Reshaping a minibinder against an isochorismatase-like protein

The surface this binder covers is broad and largely hydrophobic. It belongs to an isochorismatase-like domain-containing protein and takes in an extended N-terminal segment, a β-strand with its backbone open for pairing, and one face of a helix.

The target sequence is: MSPNGTVLSFDAKPYAFSFPLEHTALLIIDMQRDFLLTKGFGEIQGGNLEAVQASIAPTKKLLEACRGADMTVFHTREGHKPDLSDCPSSKLIRQEAAPGNTQHKLVIGDKGDLGRLLTRGEYGHNIIDELKPLPGEVVIDKPGKGSF

The starting binder, 79 residues long, is: SDDFEGKNFIIALGKNVEESLEAIKAVSKDQGIVYNTIIMVILNLSEDLAAELVKKYPDLLFIDIDRATEDVKEFKENN

Structure prediction before any mutation:
Amino acid sequence: MSPNGTVLSFDAKPYAFSFPLEHTALLIIDMQRDFLLTKGFGEIQGGNLEAVQASIAPTKKLLEACRGADMTVFHTREGHKPDLSDCPSSKLIRQEAAPGNTQHKLVIGDKGDLGRLLTRGEYGHNIIDELKPLPGEVVIDKPGKGSF
Amino acid sequence: SDDFEGKNFIIALGKNVEESLEAIKAVSKDQGIVYNTIIMVILNLSEDLAAELVKKYPDLLFIDIDRATEDVKEFKENN
């Protein structure tokens, strides 16, 4: 039995689940300006900005609670090198064909209002201020390969 | 029970869940810490996305984000 209560239980579906905090991480995925702010990559690609922005406050509350419980936190960022050497042409083709405003022709690496879209080093690539990583939290950069 | 062996609470924003999990495993190896439970934020969960996630990760458990926050706060207050 842990003397400091290291096991947390979630009232989850389909059943309640208990887990030891020392082997658990909170993962916050791609909460970047390019996905969450007006005129960012997400909105340019036809995403529902209002829906994704609605997630910010509840995510912040969860993050703050998890920090208060001394849980390990990982943040990810999707983005590509400035020379786009890690961005396959098939990904750019899908973005040009993305649903939404037919006047939107911008793809990764093109200049937008938040800097070059999904490009490492740009203002839009960074995590939103509301979820700014703390020292000791891990930030993982990835080019975005999965099918989700 | 094996409640802790690779089971994940999944809350994730958008794509790239698989890539993010792979990145955590790489960092876990560098740190010498095993993470066998991952809590992810999933926003705008649709029936299609839920079906894809359950197909890939059949042991997935879902919790409302506000309920998860309450559970963490209750844990902290009681410990």

All the complexes here are computed models, so every binding outcome is a prediction rather than a measurement.

At the start, the binder's second strand pairs with the target's backbone from His23 to Leu27. Its third helix lies across target Phe10, Leu62 and Ala65, and its first helix covers target Ile29, Phe74 and Ile140. Substitutions are always in the binder, and each variant is compared with the incumbent, the best design so far.

Changing Ile39 to Lys and Asp71 to Glu is expected to reduce affinity sharply. No reliable complex emerges, so the new contacts are unknown. Ile39, on the second strand, sits among target Phe10, Phe19, Thr24 and Leu26, and burying a charge there is probably costly. The change at Asp71, which hydrogen-bonds to the backbone of target Asp11, may also contribute.

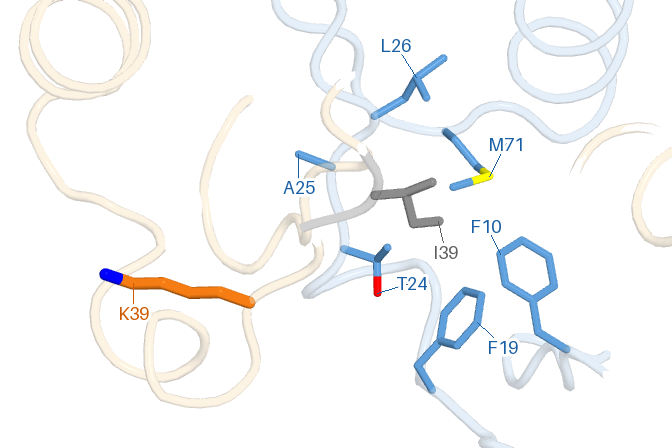
Ile39 to Lys, laid onto the earlier pose near target Phe10, Phe19 and Leu26, with the old side chain gray, the new one orange and target residues blue. Each close-up shows one of several predicted models, with close polar atoms joined by dashes; the text counts only contacts that most of the models share.

Ile39 to Leu with Leu61 to Ile is expected to reduce affinity. Leu39 keeps the backbone pairing but loses target Phe10, while Ile61, on the third strand, retains target Pro14, Tyr15 and Phe17 and adds Ala12 and Lys13. The lost aromatic contact suggests that shape matters at position 39, though neither substitution is isolated.

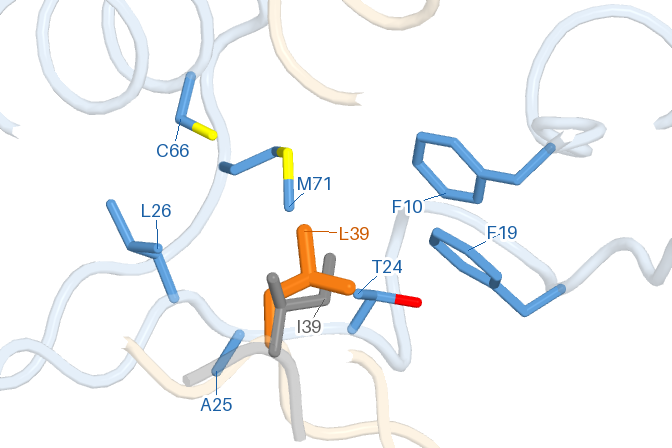
Ile39 to Leu, with target Phe10, Phe19, Thr24 and Leu26.

Asp3 to Gln with Phe4 to Trp should leave predicted affinity about the same. Both lie in the N-terminal loop, and neither engages the target consistently before or after.

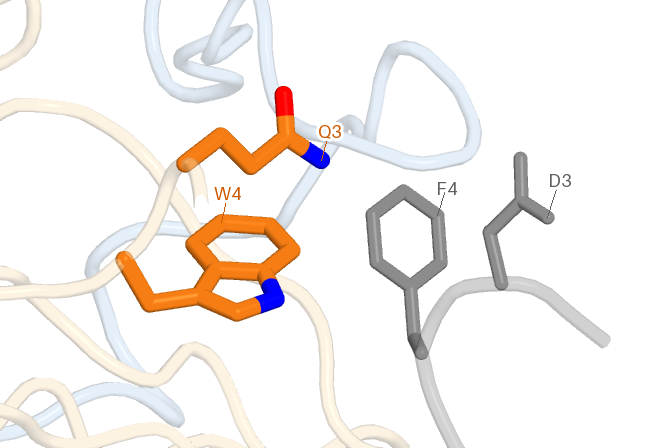
Asp3 to Gln and Phe4 to Trp, with the old binder laid onto the new pose and no target residue close enough to draw.

Pairing Ala12 to Trp with Lys76 to Asn is also expected to make little difference. Trp12, on the first strand, gives up alanine's contact with target Ile29. On the third helix, Asn76 trades a hydrogen bond to the backbone of target Gly68 for one to Ala65, and touches Ala69.

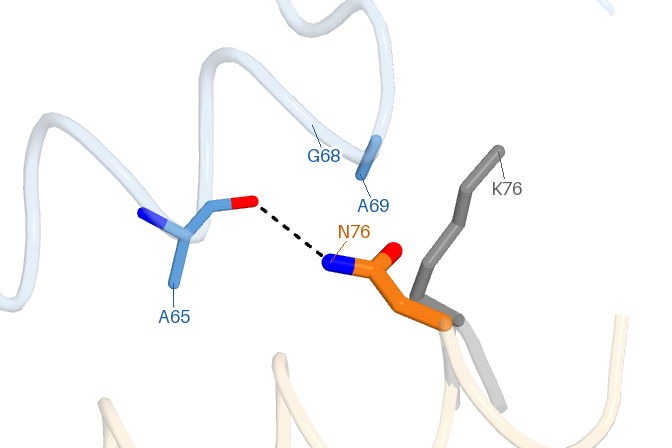
Lys76 to Asn, with target Ala65, Gly68 and Ala69.

With Ile39 to Gln and Ala68 to Gln, affinity is expected to fall steeply, and the model finds no convincing arrangement. Both original side chains touch target Phe10, one from the strand and one from the third helix. Larger, polar amides presumably suit this greasy site poorly.

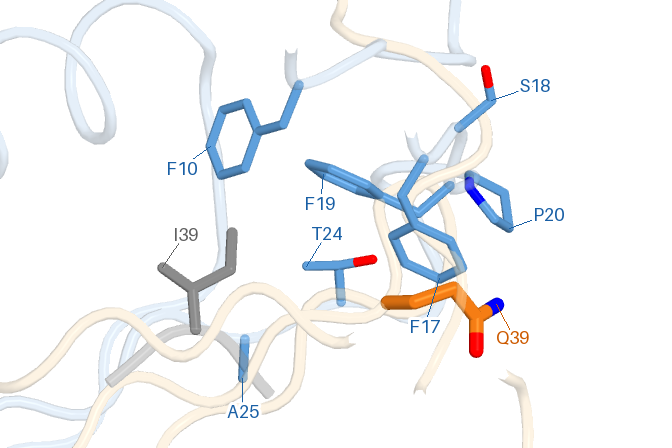
Ile39 to Gln, laid onto the earlier pose near target Phe10, Phe17, Phe19 and Thr24.

Ala68 to Arg with Val72 to Phe is expected to reduce affinity greatly. Both original residues meet target Phe10, and Val72 also meets Ala65 and Cys66. Neither replacement holds a contact, and the binder moves, with its Phe9 now pairing with target His23. This face of the helix seems to lack room for so much bulk.

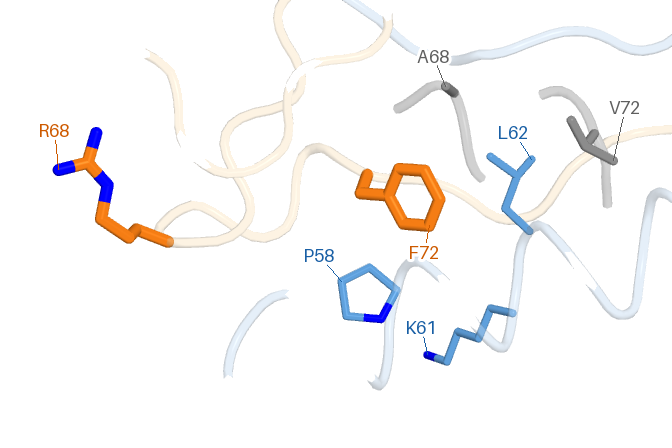
Ala68 to Arg and Val72 to Phe, with the old binder laid onto the new pose, near target Pro58, Lys61 and Leu62.

For Val17 to Ile with Phe75 to Asp, the prediction is a large loss of affinity. Position 17, on the first helix, loses target Phe148, and position 75, on the third, loses target Thr6, Val7, Leu8 and Leu21. The binder again resettles with Phe9 along the target strand. A carboxylate facing a hydrophobic patch is the likelier cause.

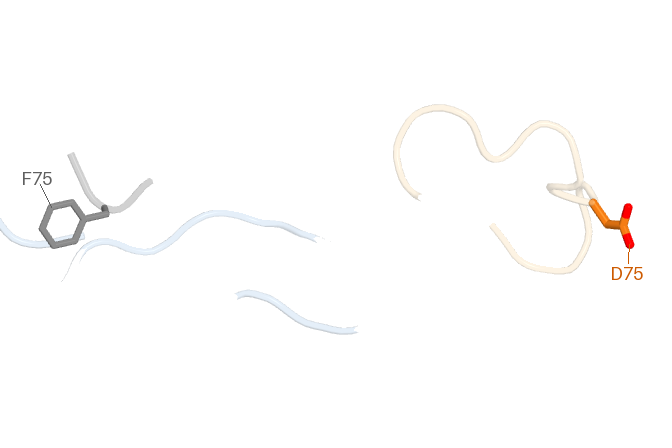
Phe75 to Asp, with the old binder laid onto the new pose and no target residue near enough to show.

Phe4 to Trp with Ile24 to Val is expected to enhance affinity greatly. Trp4 now rests against target Pro20, and Val24, on the first helix, keeps target Leu27 and Phe74 and adds Ile140. The binder also repositions, so that Phe9 on its first strand forms backbone hydrogen bonds with target His23 and Ala25, a job previously done by the second strand.

Trp4 made no evident difference alongside Gln3, so the smaller Val24 may be what lets the new arrangement settle, but the two could act together. Similar strand pairing has already appeared in poor variants, so it is not sufficient in itself. This variant becomes the incumbent, and both substitutions carry forward.

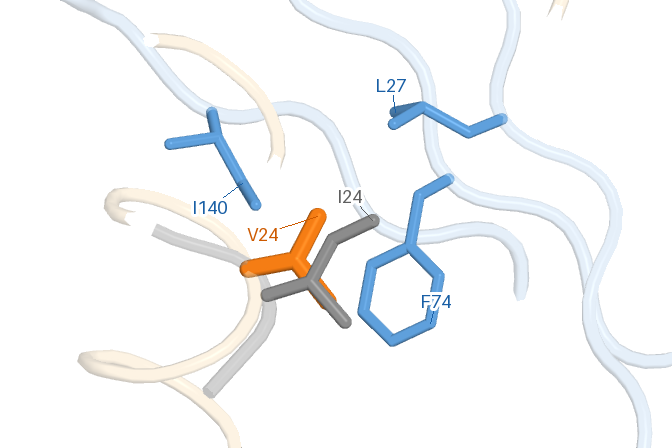
Ile24 to Val, with target Leu27, Phe74 and Ile140.

On this background, Leu43 to Lys with Phe75 to Ser is expected to reduce affinity severely. Loop residue 43 leaves target Ala54, Ser55 and Pro58 for Met31, Phe35, Val52 and the backbone of Asp30. Ser75 hydrogen-bonds to the backbone of target Ser9 but keeps only Leu8 from its former patch. The binder slips back toward second-strand pairing, plausibly because two hydrophobic anchors are gone.

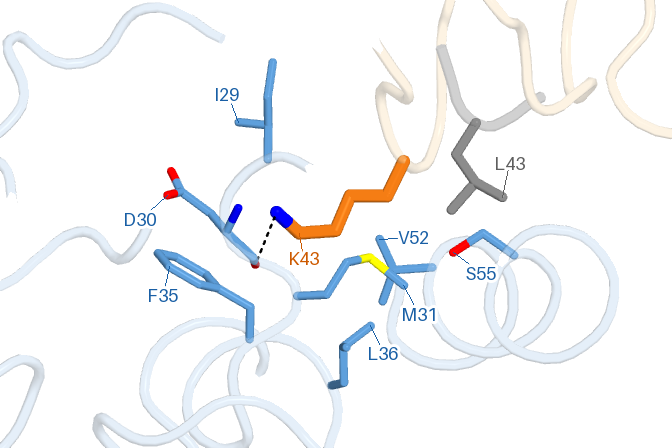
Leu43 to Lys, with the old binder laid onto the new pose, near target Asp30, Met31, Phe35 and Val52.

Glu22 to Arg with Lys76 to Ile is expected to enhance affinity. Arg22, on the first helix, reaches target Lys145, where glutamate made no lasting contact, although two positive side chains are not an obvious match. Ile76 gives up the hydrogen bond to target Gly68 but covers both Gly68 and Ala69, a surface suited to a nonpolar group. Both substitutions are kept in the new incumbent.

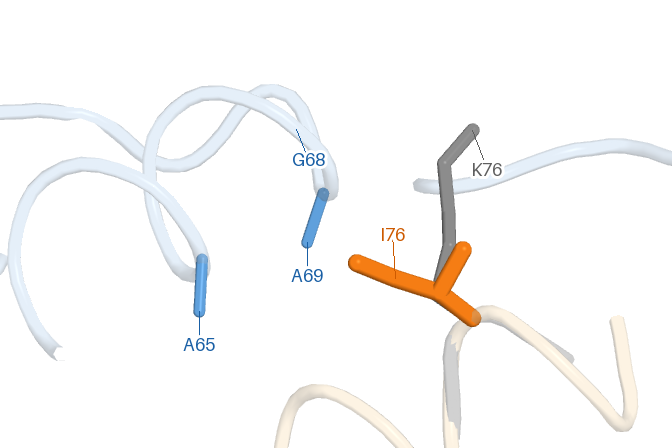
Lys76 to Ile, with target Ala65, Gly68 and Ala69.

Glu19 to Asp with Tyr35 to Phe leaves expected affinity essentially unchanged. Glu19, on the first helix, lies near the like charges of target Asp30 and Glu78, and the shorter aspartate withdraws without evident benefit. Either ring at loop position 35 only grazes target Phe74.

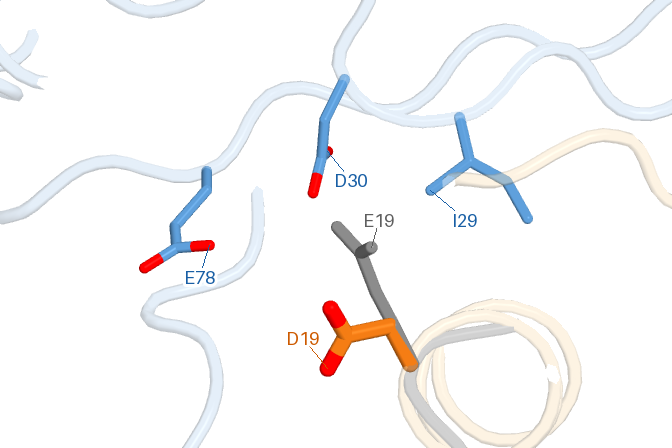
Glu19 to Asp, with target Ile29, Asp30 and Glu78.

Asp71 to Phe with Ile76 to Leu is likewise expected to be neutral. Phe71 loses the hydrogen bond to the backbone of target Asp11 but lies against Phe10 and Asp11, so nonpolar contact may compensate. Leu76 covers target Gly68 and Ala69 as isoleucine does.

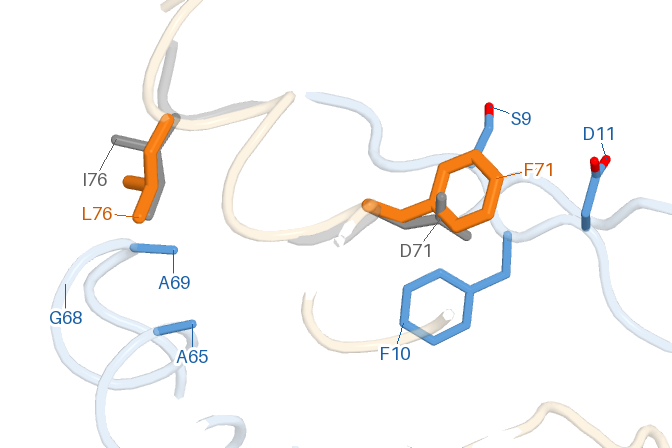
Asp71 to Phe and Ile76 to Leu, with target Phe10, Asp11, Gly68 and Ala69.

From Val54 to Ile and Leu60 to Ser, no appreciable change in affinity is expected. Position 54, on the second helix, meets target Lys13 and Pro14 with either side chain. Loop position 60 only brushes that region, so it probably has little to lose.

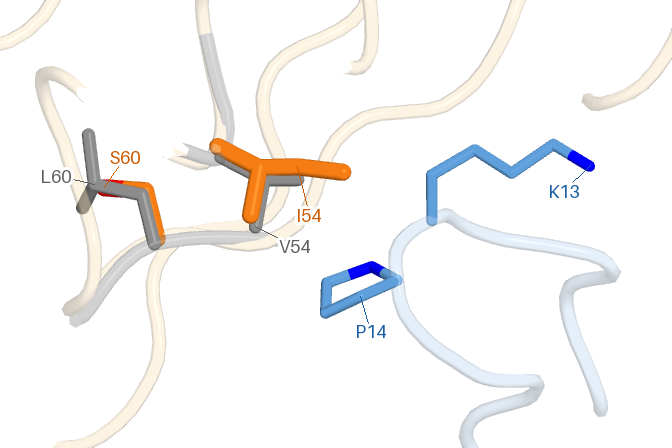
Val54 to Ile and Leu60 to Ser, with target Lys13 and Pro14.

Arg22 to Trp with Phe75 to Ile is expected to hold affinity about level. Trp22 spreads over target Lys142, Gly144 and Lys145. Ile75 keeps target Thr6 and Leu8 but loses Val7, Leu21 and Ala69. A smaller hydrophobe seems tolerable here, though the tryptophan could be masking a cost.

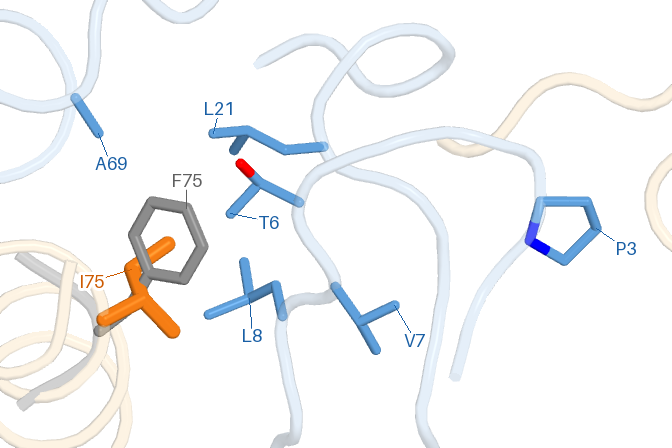
Phe75 to Ile, with target Thr6, Val7, Leu8 and Leu21.

Glu19 to Gln with Asn79 to Glu has little effect on predicted affinity. Gln19 replaces the repulsion with a hydrogen bond to target Asp30 and touches Ile29. However, the C-terminal Glu79 loses the hydrogen bond to target Thr6, and binder Arg67 loses its salt bridge to target Asp11. These effects may cancel.

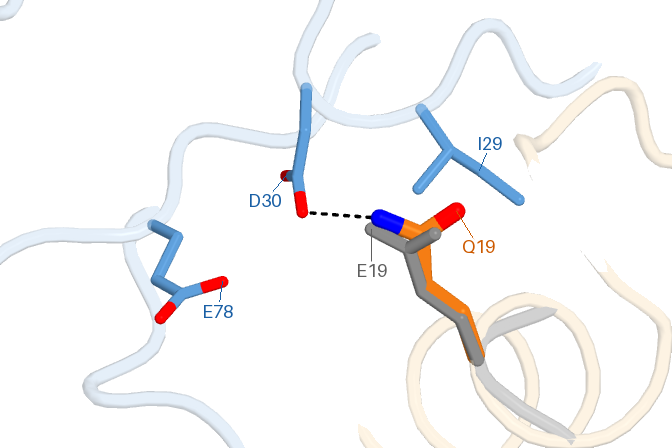
Glu19 to Gln, with target Ile29, Asp30 and Glu78.

Leu61 to Tyr with Phe75 to Met is expected to preserve affinity. Tyr61 keeps target Tyr15 and Phe17, adds Pro14 and hydrogen-bonds to Tyr15. Met75 still spans target Thr6, Val7, Leu8 and Leu21, suggesting that this patch needs hydrophobic coverage more than a ring.

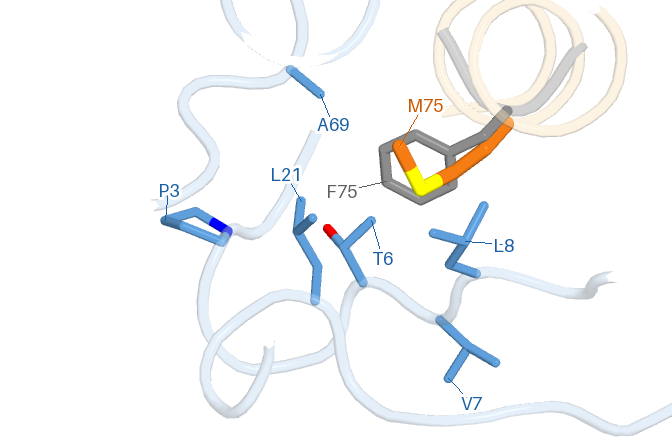
Phe75 to Met, with target Thr6, Val7, Leu8 and Leu21.

With Phe9 to Ile and Asp71 to Thr, expected affinity hardly moves. Ile9 loses target Pro20 but retains Phe17, Phe19 and the backbone pairing, as befits a good strand-forming residue. Thr71 touches target Leu8 and Phe10 without bonding to Asp11, another sign that this hydrogen bond is dispensable.

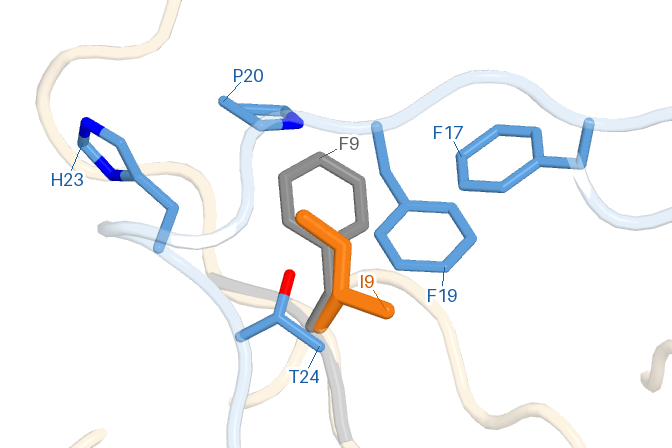
Phe9 to Ile, with target Phe17, Phe19, Pro20 and His23.

Arg22 to Glu with Ile76 to Leu is expected to leave affinity much as it is. The restored Glu22 has only slight contact with target Lys145, while Leu76 again covers Gly68 and Ala69. Since arginine can go at no clear cost, the earlier gain probably owes more to the hydrophobic residue at 76.

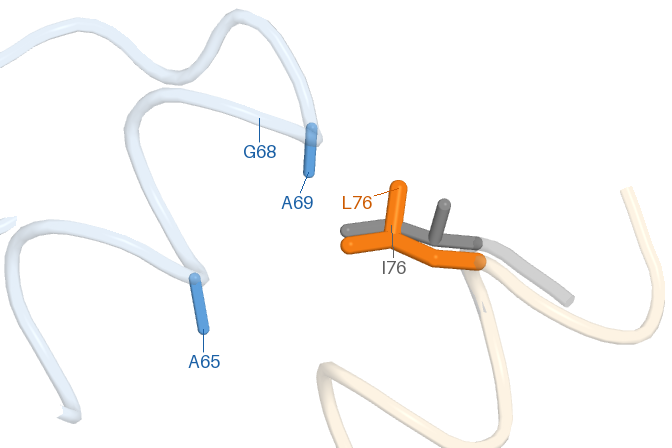
Ile76 to Leu, with target Ala65, Gly68 and Ala69.

The best design overall carries Phe4 to Trp, Glu22 to Arg, Ile24 to Val and Lys76 to Ile. Its interface is modelled with confidence, and it is expected to bind far more strongly than the starting design.

Its sequence is: SDDWEGKNFIIALGKNVEESLRAVKAVSKDQGIVYNTIIMVILNLSEDLAAELVKKYPDLLFIDIDRATEDVKEFIENN

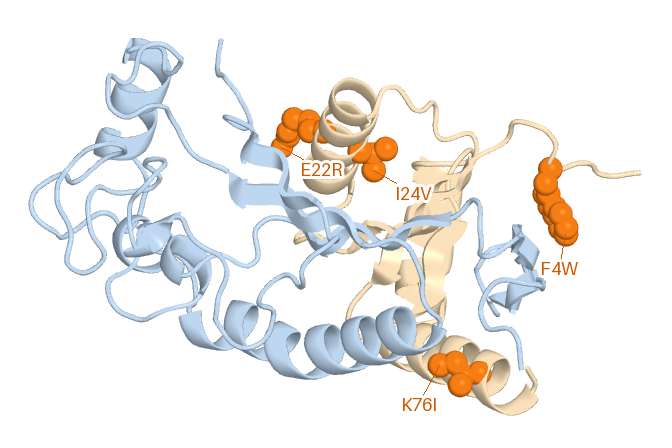
The whole final complex, with the target pale blue, the binder pale orange and the side chains that differ from the start as orange spheres.

The predictions favor a binder that pairs a strand with the target's backbone from His23 to Ile29 and covers the hydrophobic surface around it. In the best design, binder Phe9, Ile11 and Leu13 supply that strand, and Ile serves about as well at 9. Binder Ile39 meets target Phe10 and Phe19, Leu43 sits against the target helix, and Leu61 covers target Tyr15 and Phe17. Trp4 and Val24 are favored as a pair.

Along the third helix, the models favor small residues at 68 and 72, Phe, Met or Ile at 75, and Ile or Leu at 76. Binder positions 19, 22 and 71 appear permissive, and extra hydrogen bonds bring no clear gain. Although always tested in pairs, the changes to avoid appear to be polar or charged side chains at 39, 43 and 75, and added bulk at 68 and 72, where the helix lies close against target Phe10.